The target was the Roadblock/LC7 domain-containing protein from Acinetobacter.

Target sequence: MIGQFSRTAMVFIEKTLRECEQCIGFSGAALSSPDGLVLAMHGQISGDEAAACASSLFVESETALSYIGESEPRMMLLWTANKLLALHLLKNGSIFFVTSTEKNNFNAVLKFSLETSKKLDNALSIMG

Starting antibody Fv, with heavy (HC) and light (LC) chains each numbered sequentially: VH: QITLKESGPTLVKPTQTLTLTCTFSGFSLDNRVYGISWIRQPPGKALEWLASIWPKSPNEYNPSLKSRLTVTKDTSKNQVVLTMTNMDPVDTATYYCARSLFFLPEYWGQGTLVTVSS VL: DIQMTQSPSSLSTSVGDRVTITCRASQDIYGVLAWYQQKPGKAPKLLIYDTSKLHSGVASRFSGSGSGTDFTFTISSLQPEDVATYFCQQVLSAPYTFGQGTKLEIK

Modelled complex:
């Protein structure tokens, strides 16, 4: 199946990842496809490691949530020792992953990552 | 029925500021992948991209003209406004607005000829 | 800036002939290239995007190909209504530059 505007859409997606530098405390960002391919990345991040991390978190979270009768986690905001991680499961099954060194203003990171995820959802829907 | 129409003055004196409005219908700037691009064409010459604006992305400007260009939008009126300062006779051209998918101008207005002359 | 150079600058040929126009980018544009038709006094019309994909409603006699820096636009059998100027455009990075155009006429 050939997606429409696939080359032009990828240019837009790559620019969208670069615009993540506007996120307060920006460290790195990646987008992976439903089949685990790294579609785009920017900043201090290994695309393959980010894709593996994101996939594991969503798969294991699905299992854990089943204990309370929930399913399909859509978004995660995680504090680690050094970074804030925002992960978004997109409509087509792709995962958007952004990391930030911001320690206090998690709302700014969340708001930014949510807006970016909507942009990526729109672009991926055109690709088909 | 996607349509776009450019409006504004057709004659501008050198040093004046040009203000053009793009009024569009058949779509709105709520899908983040659609934008409005401004492109001009001097008589008998190549097209030149000027600027683009999207709902939630930073504006882009042609670097050679960036100090002279501002693009703004009023999404409630389905309008985009181009402002170009310090007009010169070399800026005489037909000015187009277009709906862009990502960065690609898909559907163009009919254009408006702007003549810069004393 | 990425420069787009078209050849030929003008072309005169007969109805039914195969028409070929080329466009060369000053650097690799990864196939992010569009072709436009512009008739006198009219706005450009998008024909082809992503090197080879036809925009909605565009006749199948129009086609595009190429890679890297070298791209080709073809009309398989010229029709009278195809008299126009044709432009390529790279859409990879700003400024999104156009070729200087190829004026197509009928003998």
């Amino acid at each position: 199946m050939i997606g429409q505007f696939s080359r032009t859409a990828m240019v837009f997606i790559e620019k969208t990842l670069r615009e993540c530098e506007q996120c307060i405390g920006f460290s790195g960002a990646a987008l992976s496809s439903p089949d685990g391919l790294v579609l785009a990345m920017h900043g201090q991040i290994s695309g393959d490691e980010a894709a593996a991390c994101a996939s594991s978190l969503f798969v294991e979270s699905e299992t854990a949530l089943s204990y309370i009768g929930e399913s399909e986690p859509r978004m995660m905001l995680l504090w680690t020792a050094n970074k804030l991680l925002a992960l978004h499961l997109l409509k087509n099954g792709s995962i958007f992953f952004v990391t930030s060194t911001e320690k206090n203003n998690f709302n700014a990171v969340l708001k930014f990552s949510l807006e970016t995820s909507k942009k990526l959802d729109n672009a991926l829907s055109i690709m088909g | 029925q996607i349509t776009l129409k450019e409006s504004g003055p057709t004659l501008v004196k050198p040093t004046q500021t040009l203000t053009l409005t793009c009024t569009f219908s058949g779509f709105s700037l709520d899908n983040r992948v659609y934008g409005i691009s401004w492109i001009r064409q001097p008589p008998g010459k190549a097209l030149e991209w000027l600027a683009s604006i999207w709902p939630k992305s930073p504006n882009e400007y042609n670097p050679s003209l960036k100090s002279r260009l501002t693009v703004t939008k009023d999404t409630s009126k389905n309008q985009v406004v181009l402002t170009m300062t310090n007009m010169d006779p070399v800026d005489t051209a037909t000015y187009y607005c277009a709906r862009s998918l990502f960065f690609l101008p898909e559907y163009w207005g009919q254009g408006t000829l702007v003549t810069v002359s004393s | 800036d990425i420069q787009m150079t078209q050849s030929p600058s003008s072309l005169s040929t007969s109805v039914g002939d195969r028409v070929t126009i080329t466009c060369r980018a000053s650097q690799d544009i990864y196939g992010v290239l569009a072709w436009y038709q512009q008739k006198p006094g009219k706005a450009p019309k998008l024909l082809i995007y992503d090197t080879s994909k036809l925009h909605s409603g565009v006749a199948s006699r129009f086609s595009g190909s190429g890679s890297g820096t070298d791209f080709t636009f073809t009309i398989s059998s010229l029709q009278p209504e195809d008299v126009a100027t044709y432009f390529c455009q790279q859409v990879l990075s700003a400024p999104y530059t156009f070729g200087q155009g190829t004026k197509l006429e009928i003998k």

All structures and binding outcomes described here were computed, and none was measured.

The first variant, HC F102L/LC D50K, scored far below the starting design. HC F102, in CDR-H3, had nestled against target T8, A9, F12, A123 and I126, while LC D50, in CDR-L2, hydrogen-bonded to target T8 and the backbone of R7 and T8. The variant could not be placed reliably on the target. Leucine offers less packing surface and lysine cannot accept those hydrogen bonds, so either substitution could have been responsible.

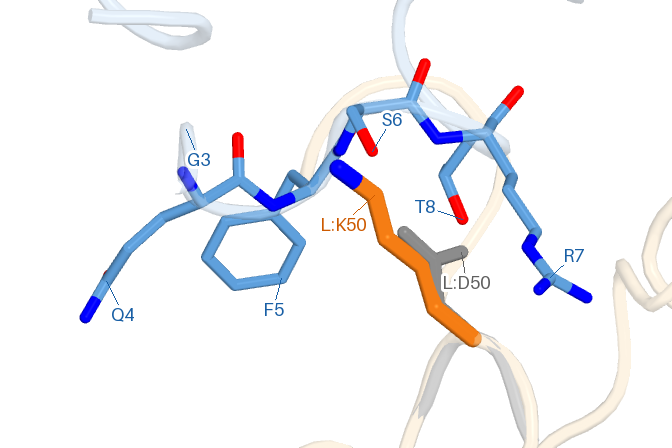
LC D50K overlaid on the parent's pose near target G3 to T8, with the old side chain gray, the new one orange and target residues blue. The close-ups each come from a single predicted structure, whose polar contacts are dashed; the description keeps to bonds found in a majority of the models.

Computed binding went up with HC R32L, in CDR-H1. The arginine had formed a salt bridge with target E115, but also held its positive charge close to target K118. Leucine gave up the bridge and kept the packing against target K118 and K119, whose side chains have long nonpolar stems. Relief of charge repulsion probably helped.

Nearby hydrogen bonds shifted too. The backbone bond to target N122 passed from HC position 32 to HC N31, HC D30 gained one to target K118, and HC K56 lost one to target K119. HC S57 added a hydrogen bond to target E19. This variant became the parent.

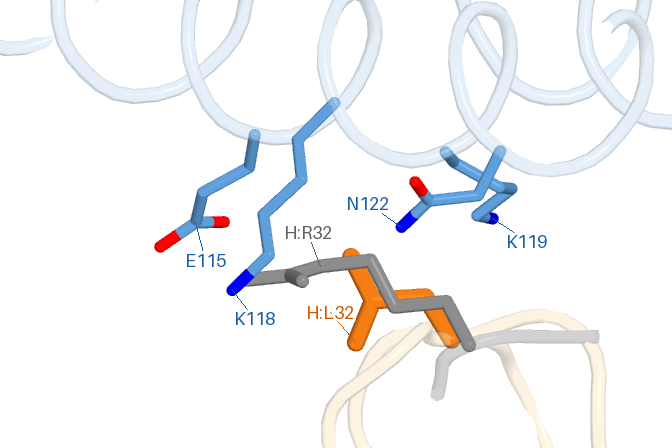
HC R32L beside target E115, K118, K119 and N122.

HC V33D/LC V32L was predicted to be severely damaging. HC V33, in CDR-H1, had rested against target F12, N122 and A123, and LC V32, in CDR-L1, against target V11. No dependable binding geometry emerged. Burying a carboxylate beside target F12 would plausibly be costly, although the larger leucine may also have contributed.

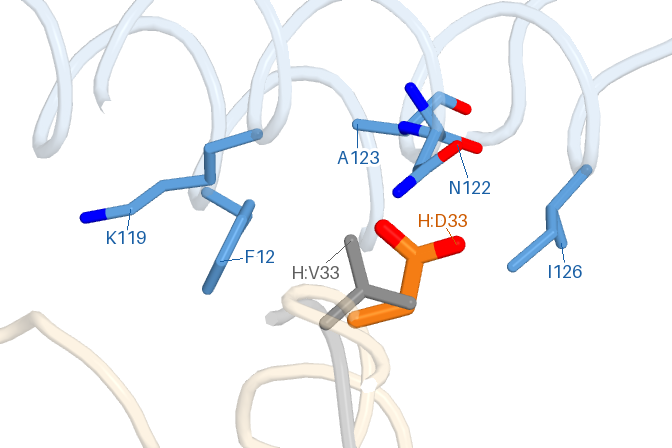
HC V33D overlaid on the parent's pose near target F12, N122 and A123.

The pair LC V32Y/LC L92A was also far inferior by the score. Both original residues lay by target V11, the valine closely and LC L92, in CDR-L3, only marginally. Tyrosine may have been too bulky, or alanine too small to support the surrounding loops, but the modelled complex was too uncertain to tell.

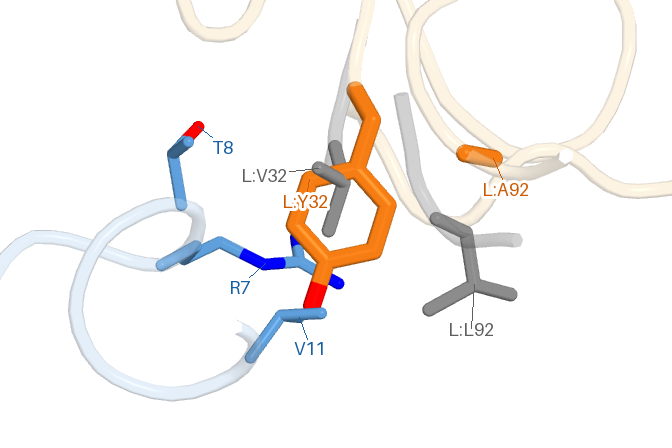
LC V32Y/LC L92A with target R7, T8 and V11.

With LC D50L alone, computed binding went down sharply. The aspartate had bonded to target R7 and T8 near the start of a helix, where exposed backbone amides commonly welcome a carboxylate. Leucine is roughly similar in shape but has no side-chain acceptor. The resulting lack of a well-defined complex suggested that these polar contacts anchored the light chain.

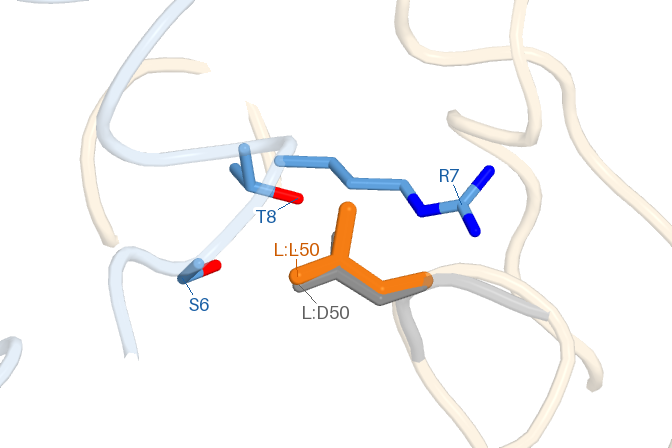
LC D50L overlaid on the parent's pose beside target S6, R7 and T8.

The predicted effect of HC V33Q was strongly negative. Valine's fit against target F12, N122 and A123 gave way to an unresolved binding mode. Because glutamine is neutral, charge was not needed to upset this position, which appeared to prefer a compact, nonpolar side chain.

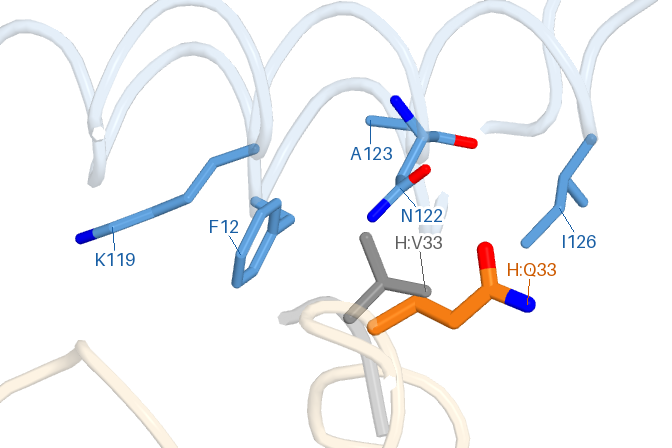
HC V33Q among target F12, K119, N122, A123 and I126.

HC D30E/HC F102I scored far below the parent. HC D30, in CDR-H1, had made a backbone hydrogen bond to target K118, which glutamate could in principle preserve. Suspicion therefore fell more on removing the HC F102 ring from the patch around target F12 and I126. However, the substitutions were not separated, and no trustworthy complex was obtained.

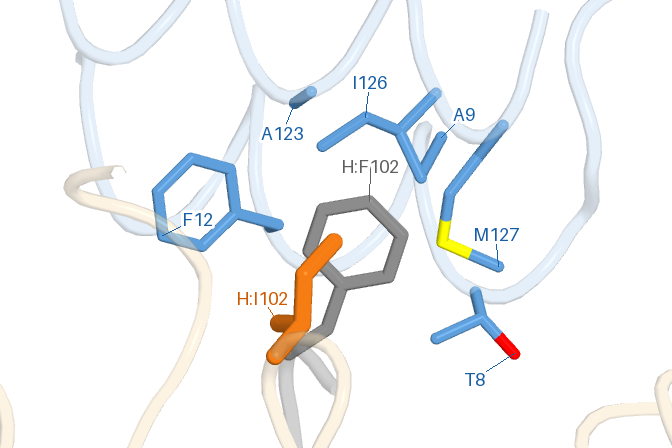
HC F102I with target T8, A9, F12, A123, I126 and M127.

HC N31K, in CDR-H1, was inferior to the parent by the score. The backbone hydrogen bond to target N122 disappeared, leaving lysine only grazing that residue, and neighbouring HC D30 lost its bond to target K118. New packing between LC V32 and target R7 apparently did not compensate for the loosened loop.

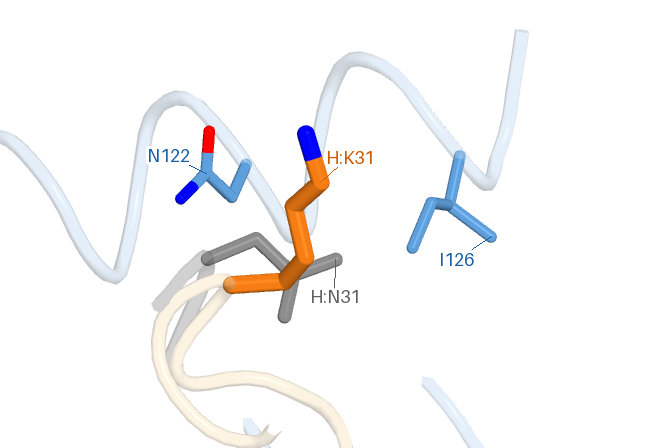
HC N31K near target N122 and I126.

Computed binding went down steeply for HC F102E/LC D50Y. One substitution put a charge where phenylalanine had covered a largely nonpolar patch, and the other replaced the carboxylate at target R7 and T8 with a bulky ring. Either might explain why the antibody found no convincing position.

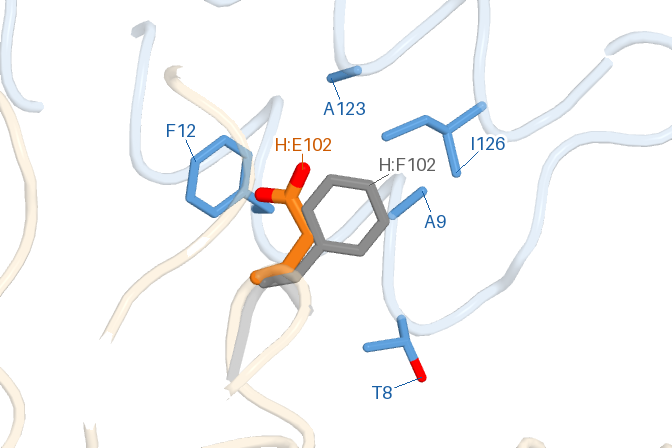
HC F102E overlaid on the parent's pose among target T8, A9, F12, A123 and I126.

LC G31A/LC L92D had a negative predicted effect. In CDR-L1, glycine had brushed target R7, whereas alanine made no consistent contact. The aspartate, like the leucine before it, only skimmed target V11. Elsewhere, packing appeared against target R7, F12 and M127, and HC D30 lost its bond to target K118. These mixed changes did not clearly explain the decline.

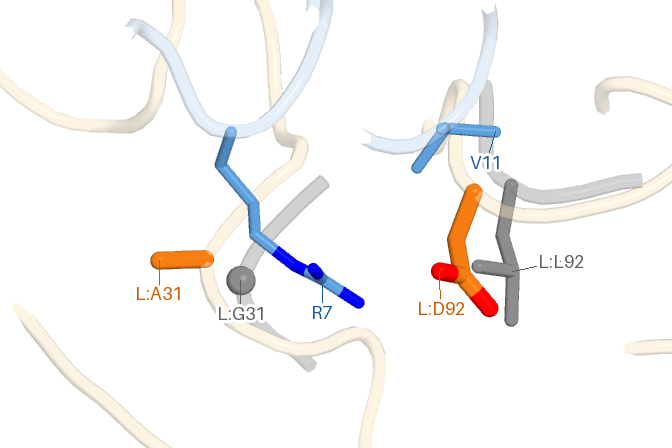
LC G31A/LC L92D near target R7 and V11.

HC F103I, in CDR-H3, was predicted to be damaging. Phenylalanine had spanned target V11, F12 and K15, but the shorter, branched isoleucine kept no lasting hold on the target. HC W54 now leaned on target F12 and K15, while hydrogen bonds to target E19, K118 and N122 were lost. The ring's reach seemed to help seat the other heavy-chain loops.

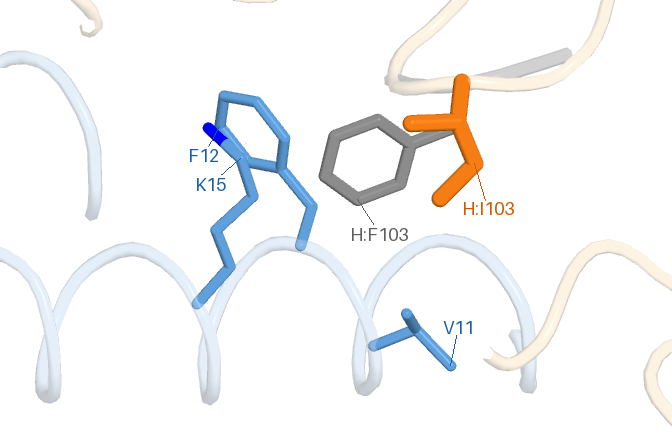
HC F103I facing target V11, F12 and K15.

For LC G31Q/LC D50W, the predicted effect was large and negative. Tryptophan removed the carboxylate that had bonded to target R7 and T8, and glutamine added bulk where glycine had lightly met target R7. The complex was poorly defined. The result fitted the other replacements of LC D50, though the glutamine's share was unknown.

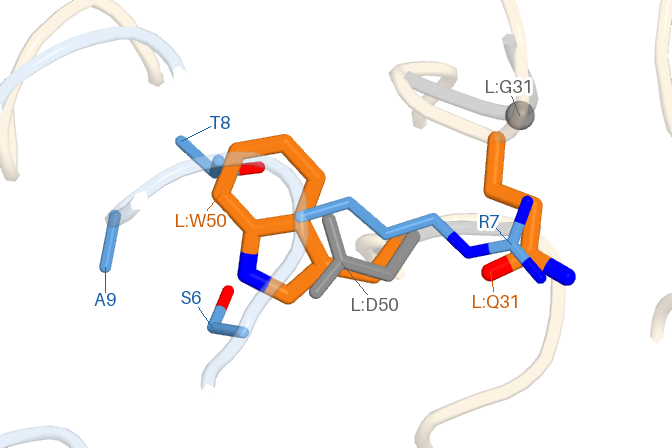
LC G31Q/LC D50W overlaid on the parent's pose beside target S6 to A9.

HC N31R/HC L101I was predicted to be tolerated, scoring about level with the parent. Arginine made only glancing contact with target N122 and I126, and hydrogen bonds to target N122, K118, K119 and E19 were lost. In CDR-H3, isoleucine retained leucine's contact with target I126 and added target F5, which LC D50 now also reached. Extra packing may have balanced the polar losses. Neither substitution was kept.

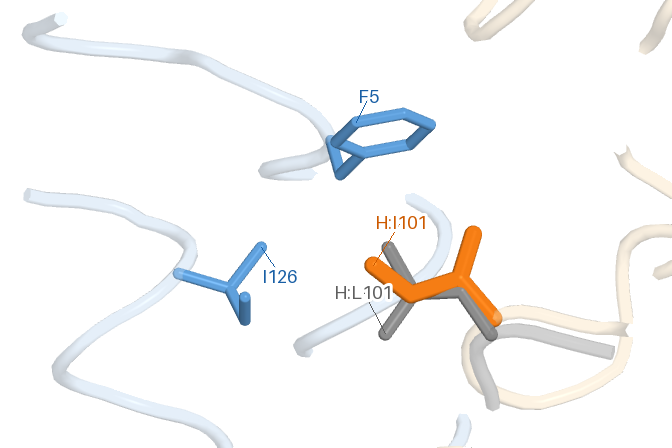
HC L101I with target F5 and I126.

HC W54H/HC K56S, both in CDR-H2, scored above the parent. Histidine, like tryptophan, had minimal contact with target F12. Serine still lay against target E115, but without the salt bridge that lysine had made in the parent. The contacts did not explain the gain, although smaller side chains may have let the loop settle more easily. Neither substitution could be credited alone, and both joined HC R32L in the new parent.

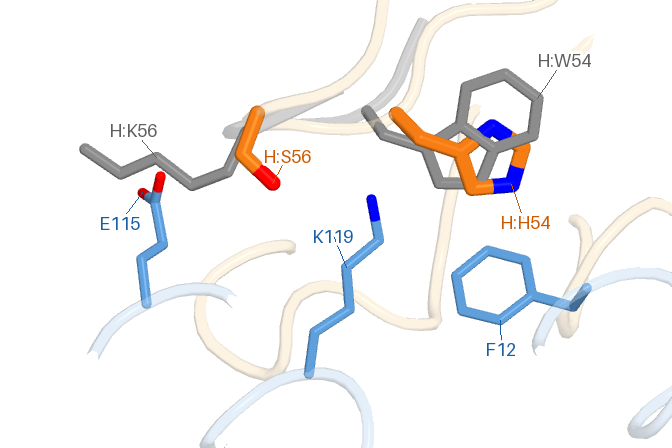
HC W54H/HC K56S near target F12, E115 and K119.

Computed binding was essentially unchanged by HC L32G/LC Y30R. Glycine surrendered leucine's packing against target K118 and K119, leaving faint contact with target F12 and K119. HC D30 lost its bond to target K118, and HC S56 its contact with target E115. In CDR-L1, arginine exchanged tyrosine's backbone hydrogen bond to target R7 for a salt bridge with target E14, while HC E60 gained packing against target K15. The parent was retained.

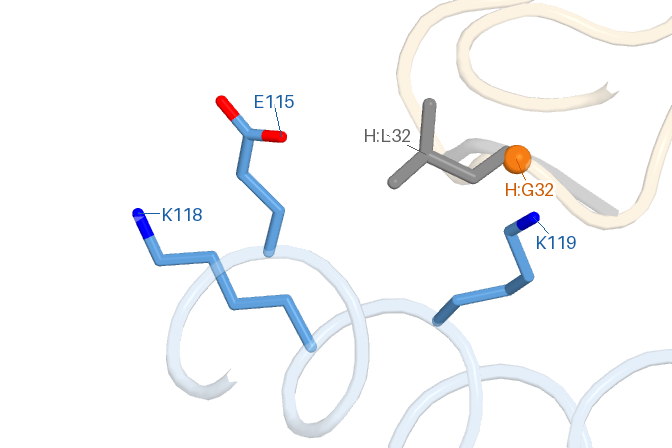
HC L32G beside target E115, K118 and K119.

HC P58H/LC Y49I scored below the parent. In CDR-H2, proline had lain against target E19 and Q22, whereas histidine engaged only Q22, adding a hydrogen bond. At the LC framework position, isoleucine contacted target F5 as tyrosine had. Losing proline's rigidity and contact with target E19, or the aromatic pairing with target F5, could have outweighed the new bond.

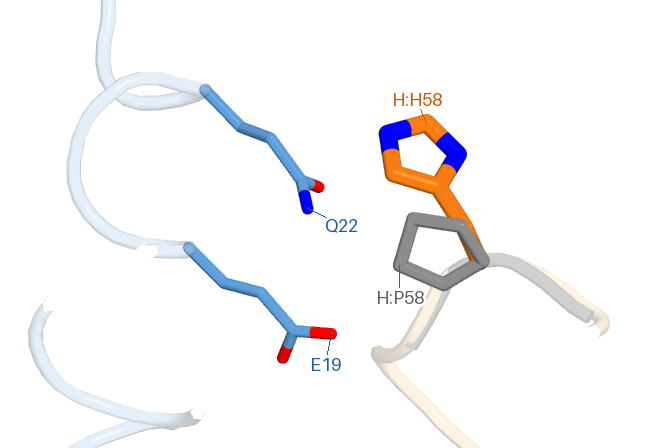
HC P58H with target E19 and Q22.

On its own, LC Y30R had a neutral predicted effect and was not adopted. It again traded the backbone bond to target R7 for a salt bridge with target E14, apparently an even exchange, and HC E60 again packed against target K15. The similar outcomes with and without HC L32G implied that leucine's packing mattered little, and that HC R32L had helped mainly by removing arginine.

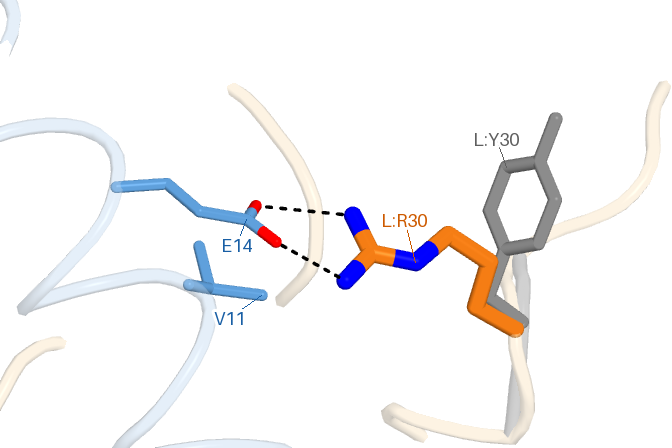
LC Y30R near target V11 and E14.

The best design carried HC R32L/HC W54H/HC K56S. It scored far above the starting antibody, and its interface was modelled with confidence.

Final sequence: VH: QITLKESGPTLVKPTQTLTLTCTFSGFSLDNLVYGISWIRQPPGKALEWLASIHPSSPNEYNPSLKSRLTVTKDTSKNQVVLTMTNMDPVDTATYYCARSLFFLPEYWGQGTLVTVSS VL: DIQMTQSPSSLSTSVGDRVTITCRASQDIYGVLAWYQQKPGKAPKLLIYDTSKLHSGVASRFSGSGSGTDFTFTISSLQPEDVATYFCQQVLSAPYTFGQGTKLEIK

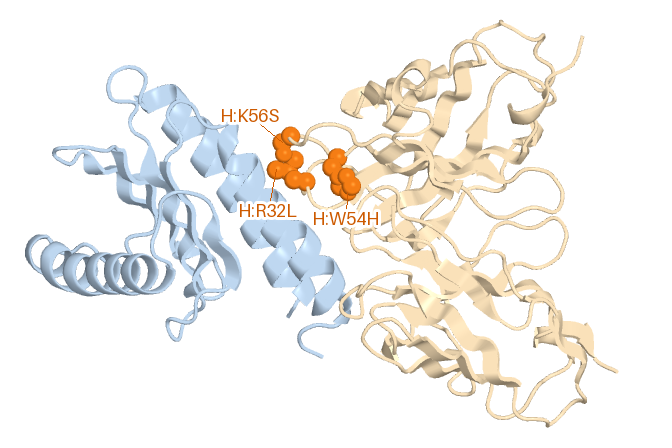
The final complex, with the target pale blue, the antibody pale orange and the side chains of HC R32L/HC W54H/HC K56S as orange spheres.

Overall, the predictions favored a nonpolar core over the target's helices: aromatic rings at HC F102 and HC F103, and compact HC V33, gathered around target F12. At the edge, they favored the LC D50 carboxylate against the backbone of target S6 to T8, with HC L101, HC L104 and LC Y49 covering target F5. Hydrogen bonds from HC D30, HC N31 and HC S57, and a salt bridge from HC E60 to target K15, supported the rim. Uncharged residues suited HC position 32, as the smaller histidine and serine together suited HC positions 54 and 56.

The predictions argued against shrinking the core rings, putting polar side chains at HC position 33, replacing LC D50, or restoring arginine beside target K118. Larger residues at LC position 32 also fared poorly, though only tested in pairs. Peripheral salt bridges were a weak guide, since computed binding twice went up as one to target E115 was lost, and stayed level when one to target E14 was gained.